# Fitting a nanobody to a Corallibacter NTF2 family protein

A tryptophan on a β-strand, flanked by a short loop and a helix bearing acidic side chains, marked the site on this target, a nuclear transport factor 2 family protein from Corallibacter. All structures and binding effects described here were computed, and none was tested experimentally.

Target: MDSKSVVQNYYNSNIEEITGNLNTFFHEDCCLHWNSSKGFLVLGFKELETFFNDLSSSYKQIRTEISHLLQEDNFVTTRYTTYGNTIENEDEEIALAHYMSIWEVKEGKLYKGYEISQLADDYALKINSFAEIKI

Starting nanobody: QVQLQESGGGLVQAGGSLRLSCTYSGQTSSILALGWFRQAPGKERETVATIAAGRPITQYADAVKGRFTISRDNAKDTVYLEMNSLKPEDTAVYYCASIRLSSPGDFKYNWGQGTQVTVSS

Numbering is sequential along each chain. Initially, the nanobody's CDR3 loop covered that tryptophan, target Trp34, while CDR1 lay against the helix and CDR2 met target Val42 and Glu47. Each variant carried nanobody substitutions made in the parent sequence, meaning the best design up to that point.

## 1. F107W/K108T

Phe107 lay against target Trp34, Ser36 and Gly39 through Leu41, while Lys108 had no stable partner. Relative to the parent sequence, the pair strengthened the predicted association and was carried forward.

Trp107 kept those contacts and added packing and a backbone hydrogen bond with target Lys38, which Thr108 only grazed. Binder Asp106 gained hydrogen bonds to target Ser36 and Ser37. The larger ring may have seated CDR3 better, although neither substitution was tested alone.

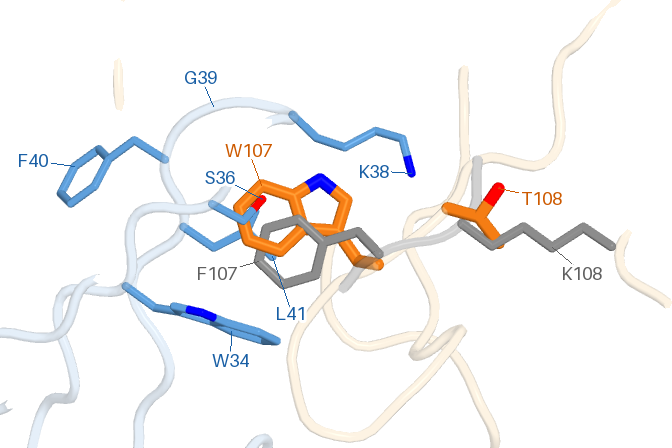
F107W/K108T beside target Trp34 and Lys38, with old side chains gray, new ones orange and target residues blue. Dashes in these pictures mark polar contacts in a single prediction; the text goes by what most predictions agree on, which may be fewer bonds.

## 2. I57F/D106R/W107E

Ile57 touched target Val42, Asp106 formed a salt bridge with target Lys38, and Trp107 covered the surrounding loop. The prediction was sharply reduced binding.

Phe57 added contacts, but Arg106 lost the salt bridge and both serine hydrogen bonds, and Glu107 lost target Gly39 through Leu41. Reversing a charge beside lysine and removing the ring were both plausible costs.

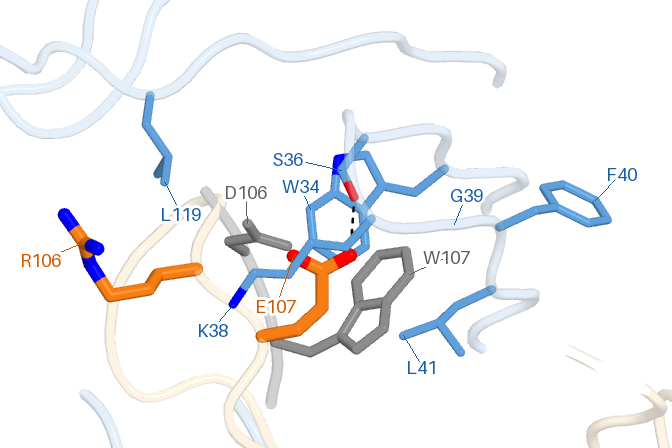
W107E/D106R near target Trp34, Lys38 and Leu119.

## 3. A33P/G54K

Ala33 grazed target Leu41, and the Gly54 backbone hydrogen-bonded to target Glu47. The resulting nanobody was modeled as a far looser binder than the parent sequence.

It could not be placed reliably on the target, so no contacts explained the loss.

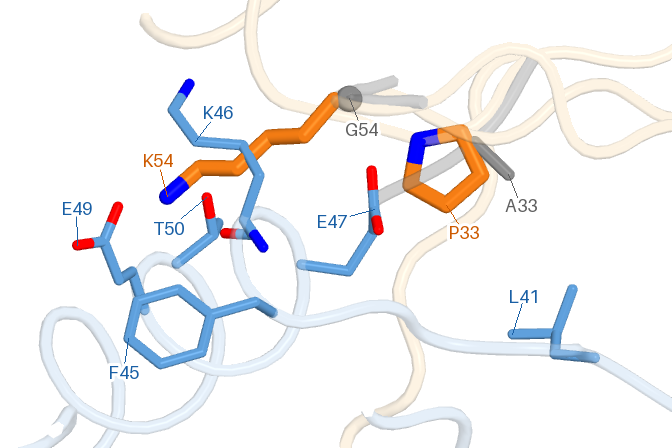
G54K/A33P laid onto the parent's pose, near target Leu41, Lys46 and Glu47.

## 4. L32H/Y109Q

Leu32 rested on target Glu47 and Thr50, while Tyr109 brushed target Lys38. This variant was predicted to bind much less tightly.

His32 hydrogen-bonded to the backbone of target Phe51, but CDR3 lost its backbone bonds to target Tyr99 and Ser117. A polar ring against the helix may have shifted the neighboring loop.

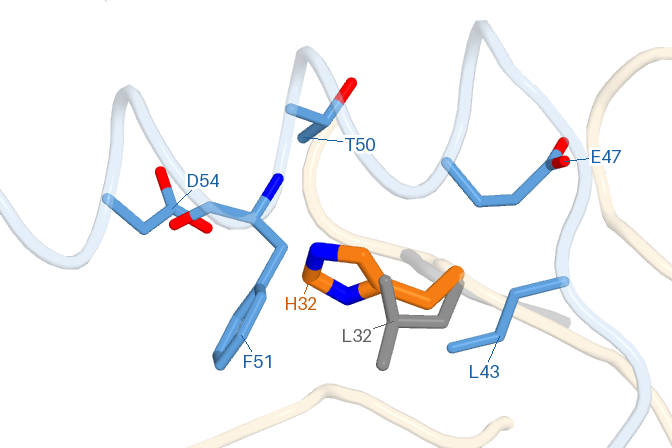
L32H against target Glu47, Thr50 and Phe51.

## 5. A53G/S103P/P104R

The Ala53 backbone bonded to target Glu47, and Ser103 skimmed target Tyr59 and Leu119. Pro104 nestled among target Leu55, Tyr59 and Leu96. Modeling suggested far poorer binding.

Gly53 kept its bond and Pro103 gained one to target Tyr59, but Arg104 traded the hydrophobic cluster for bonds to the target backbone. These probably could not repay the lost packing.

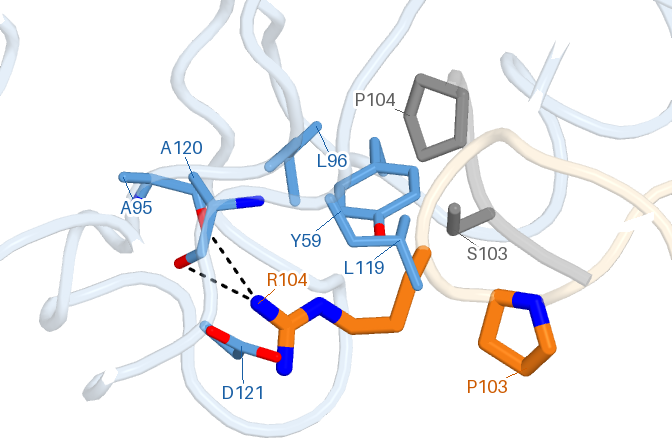
P104R/S103P near target Tyr59, Leu96 and Ala120, with the parent laid onto the new pose.

## 6. L32Y/I57Y

Leu32 met target Glu47 and Thr50, and Ile57 met target Val42. Compared with the parent sequence, the two tyrosines greatly weakened the computed association.

Both added contacts, including a hydrogen bond from Tyr32 to target Asp54, yet CDR3 contacts with target Ser36, Leu55 and Tyr99 disappeared. The extra bulk seemingly bought local contacts at the expense of overall fit.

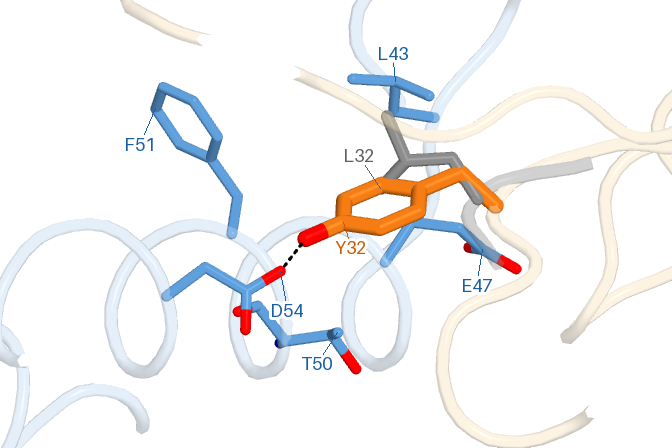
L32Y beside target Thr50, Phe51 and Asp54.

## 7. S30T/G105T

Ser30 lightly touched target Thr50 and Asp54, and the Gly105 backbone bonded to target Ser117. The calculation pointed to greatly reduced binding.

Thr30 remained peripheral. Thr105 pressed against target Leu96, Ala97 and Tyr99, and CDR3's backbone bonds to target Ser117 and Tyr99 vanished. This turn probably needed glycine's lack of a side chain to approach closely.

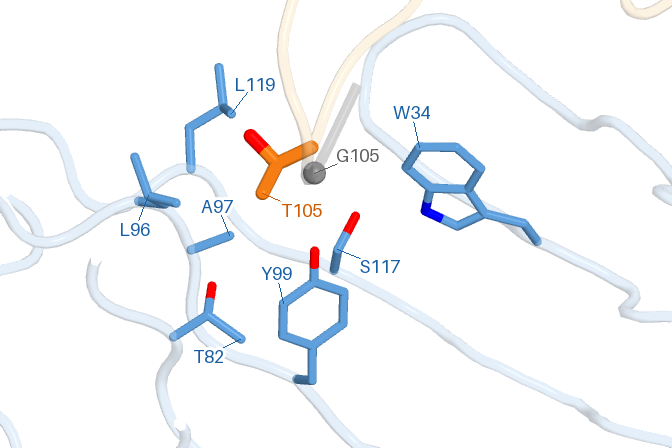
G105T among target Leu96, Tyr99 and Ser117.

## 8. L32Q/L101R

Leu32 sat on the target helix, while Leu101 contacted target Trp34, Phe51 and Leu55. The pair yielded a much looser predicted binder.

Gln32 preserved its position's contacts. Arg101 hydrogen-bonded to target Tyr99 but lost target Leu55, and placing a charge among aromatic rings likely carried a heavy desolvation cost.

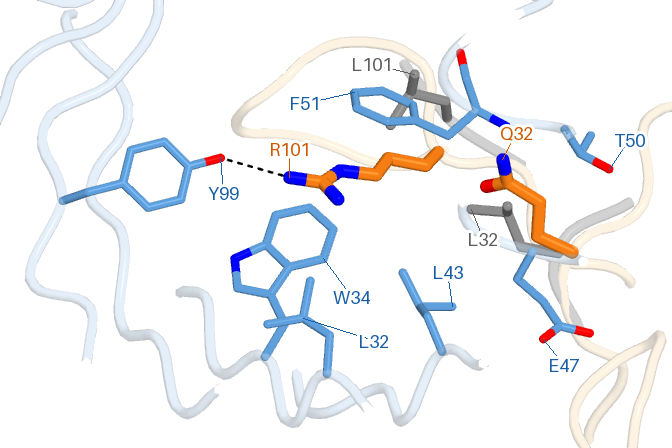
L101R/L32Q near target Trp34, Phe51 and Tyr99.

## 9. A52Y/D106Y/Y109F

Ala52 touched target Glu47, Asp106 held target Ser36 through Lys38, and Tyr109 grazed that lysine. This variant was expected to bind far less tightly.

No dependable pose emerged. Crowding at position 52 and loss of the aspartate were possible causes, but remained conjecture.

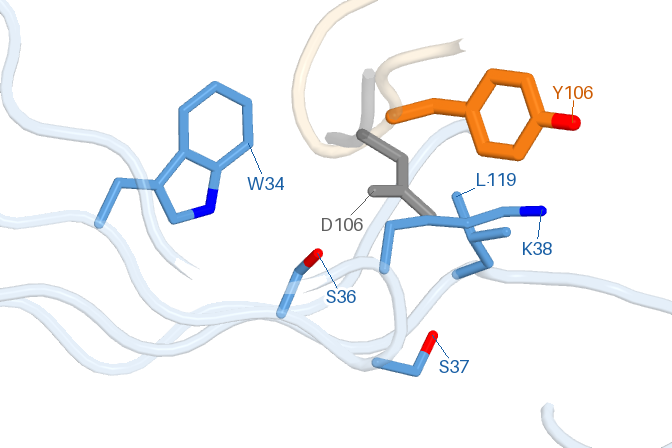
D106Y beside target Ser36, Ser37 and Lys38.

## 10. A52K/D106L

Ala52 lay against target Glu47, and Asp106 paired with target Lys38 and both adjacent serines. Evaluation of the model suggested much poorer binding.

The placement was again uncertain. Leucine resembles aspartate in shape but cannot make its polar interactions, which may have contributed.

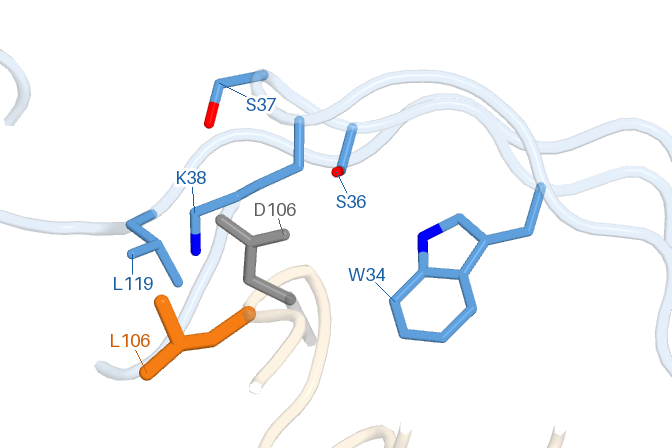
D106L laid onto the parent's pose, near target Ser36, Ser37 and Lys38.

## 11. S30Y/G54E/I57E

Ser30 skimmed the target helix, Gly54 bonded to target Glu47, and Ile57 touched target Val42. Relative to the parent sequence, these substitutions strengthened the modeled association, and all were kept.

Tyr30 lay across target Asn53 and Asp54 and hydrogen-bonded to target Ser57. Glu54 retained the backbone bond and reached target Lys46, while Glu57 still met the valine. Binder Arg100 gained a salt bridge to target Asp54. Broader helix coverage and complementary charges plausibly shared the credit.

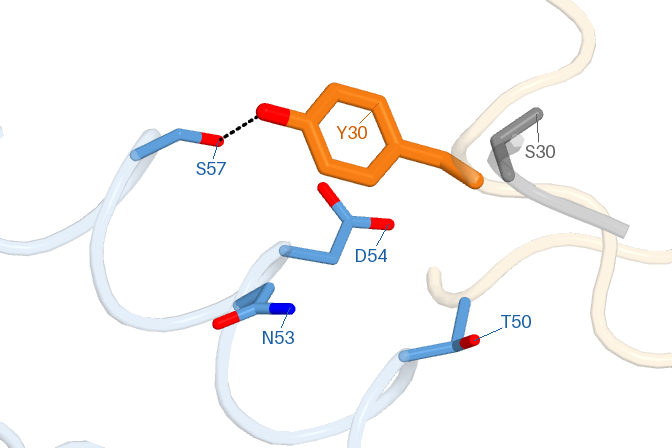
S30Y beside target Asn53, Asp54 and Ser57.

## 12. R100T/W107I

Arg100 paired with target Asp54, and Trp107 spanned target Trp34 and the adjoining loop. The predicted effect was a steep fall in binding.

Thr100 found no lasting partner, Ile107 covered less of the target, and binder Asp106 lost its salt bridge. Both smaller side chains apparently lacked the necessary reach.

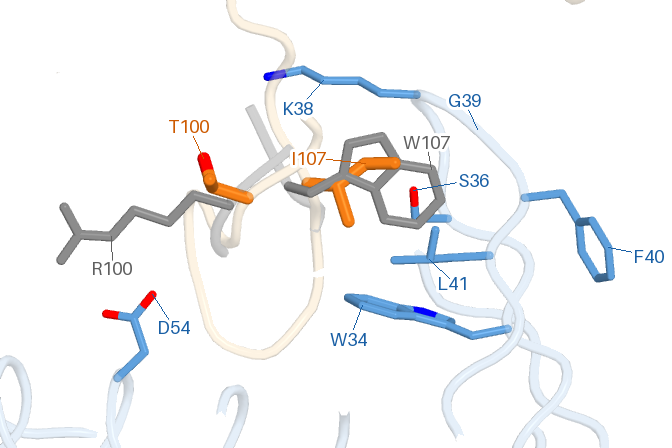
W107I/R100T near target Trp34, Lys38 and Asp54.

## 13. R55D/E57I

The Arg55 backbone bonded to target Glu47, and Glu57 rested on target Val42. The result was a tighter predicted binder, which became the parent sequence.

Asp55 kept that bond and added hydrogen bonds to the backbone of target Phe45 and Lys46. Aspartate suits the exposed amides at the start of a helix, which may have outweighed repulsion from target Glu47. Restoring Ile57 also gave the valine a hydrophobic partner, so the credit could not be divided.

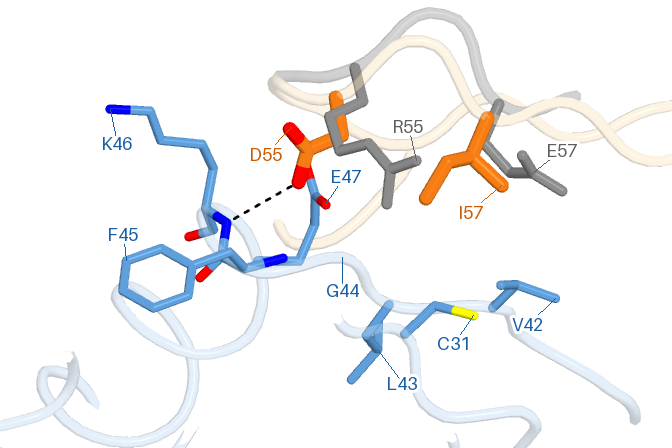
R55D/E57I near target Val42, Phe45, Lys46 and Glu47.

## 14. Y30F/D55W/I99P

Tyr30 touched target Asn53 and Asp54, Asp55 capped the target helix, and Ile99 met target Leu41. Modeling indicated far poorer binding.

Trp55 lost the capping bonds and Phe30 lost target Asn53. Pro99 kept its contact, though proline may have strained CDR3 and compounded those losses.

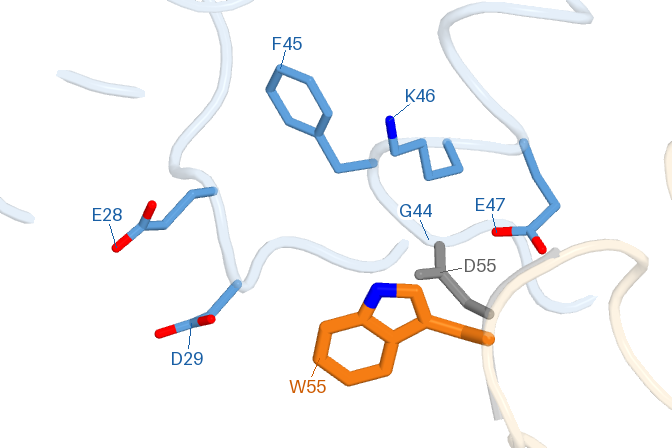
D55W beside target Gly44, Phe45 and Lys46.

## 15. Y30R/A33P

Tyr30 covered target Asn53 and Asp54, while Ala33 scarcely reached target Leu41. Against the parent sequence, the pair severely weakened the predicted association.

Pro33 met target Glu47, but Arg30 had no stable contact and binder Leu32 left the helix. Both variants containing Pro33 fared badly, consistent with a distorted CDR1, although neither isolated it.

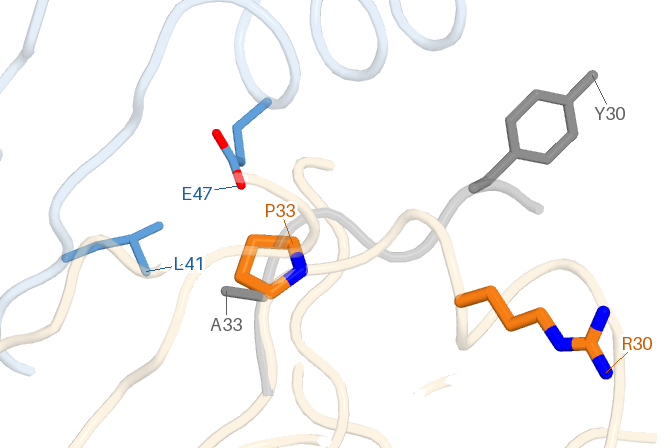
Y30R/A33P near target Leu41 and Glu47, with the parent laid onto the new pose.

## 16. S29T/I57Y

Ser29 brushed target Thr50, and Ile57 contacted target Val42. The prediction was essentially unchanged binding, so the parent sequence stayed.

Thr29 remained marginal, while Tyr57 added target Cys31 and Gly44 without evident benefit. This tolerance suggested that L32Y was the likelier liability in variant 6, albeit in a different parent.

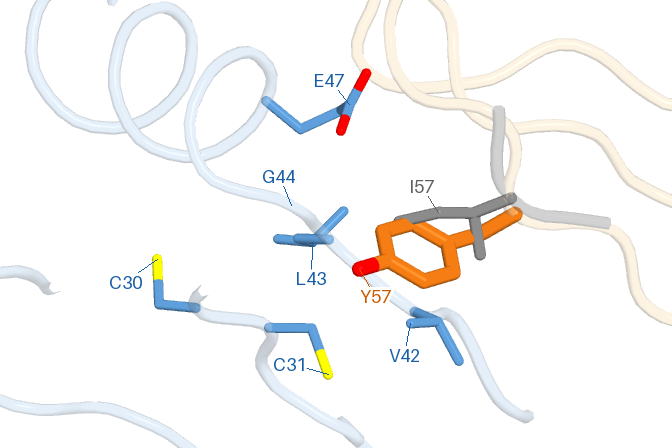
I57Y against target Cys31, Val42 and Gly44.

## 17. Y30S/W107R

Tyr30 lay on the target helix, and Trp107 covered target Trp34 and its neighboring loop. This variant was computed to bind much less tightly.

Ser30 made only glancing contact. Arg107 hydrogen-bonded to target Ser36 and Gly39 but lost target Phe40 and brought positive charge beside target Lys38. Reduced packing and repulsion may both have mattered.

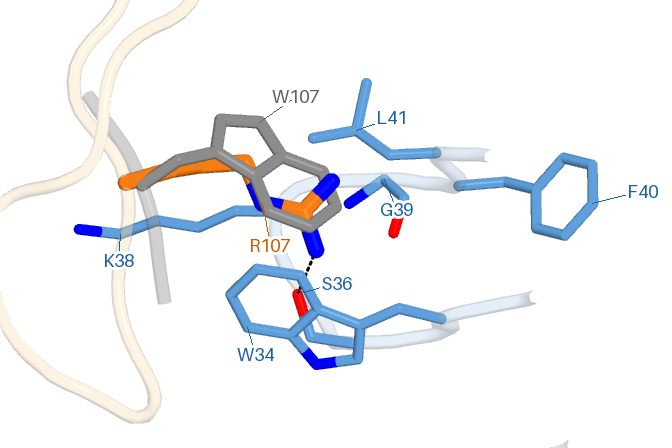
W107R near target Trp34, Ser36 and Lys38.

## 18. L32E/R100Y/Y109H

Leu32 touched target Glu47, Thr50 and Phe51, Arg100 paired with target Asp54, and Tyr109 held target Lys38. The calculation suggested much poorer binding.

Glu32 placed a negative charge near target Asp54 just as Tyr100 removed the salt bridge there, probably an unfavorable combination. His109 also lost the hydrogen bond to the lysine's backbone.

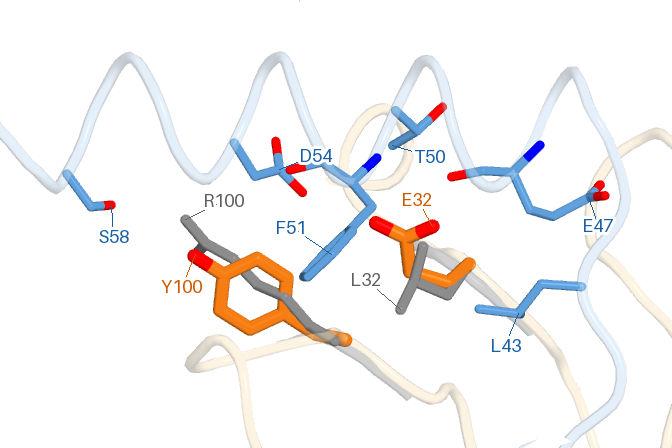
L32E/R100Y beside target Thr50, Phe51 and Asp54.

## What the predictions favored

Variant 13 was the best design, with a confidently modeled interface and far better predicted binding than the start. It carried S30Y/G54E/R55D/F107W/K108T, position 57 having returned to isoleucine.

Final nanobody: QVQLQESGGGLVQAGGSLRLSCTYSGQTSYILALGWFRQAPGKERETVATIAAEDPITQYADAVKGRFTISRDNAKDTVYLEMNSLKPEDTAVYYCASIRLSSPGDWTYNWGQGTQVTVSS

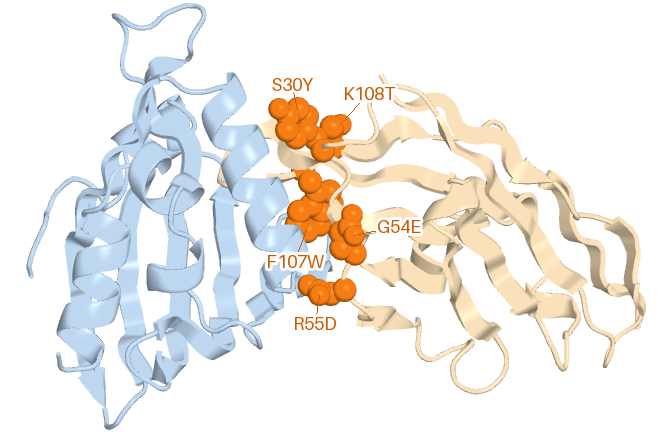
The final complex, with the target pale blue, the binder pale orange and side chains that differ from the start as orange spheres.

Because substitutions always came in groups, preferences at single positions remained inferences. In CDR3, the predictions favored nonpolar Leu101 and Pro104 against the target's hydrophobic patch, Gly105 for close backbone approach, Asp106 facing target Ser36 through Lys38, and a broad aromatic ring at 107.

Along the target helix, they favored binder Tyr30 and Leu32 for packing, Glu54 near target Lys46, Asp55 as a helix cap, and Arg100 opposite target Asp54. Binder position 57 appeared more permissive.

The models argued against polar replacements at binder position 32, bulk at 52 or 105, proline at 33, charges at 101, 104 or 107, and removal of Asp106. New contacts elsewhere did not rescue predicted binding when CDR3 lost its backbone hydrogen bonds to target Tyr99 or Ser117.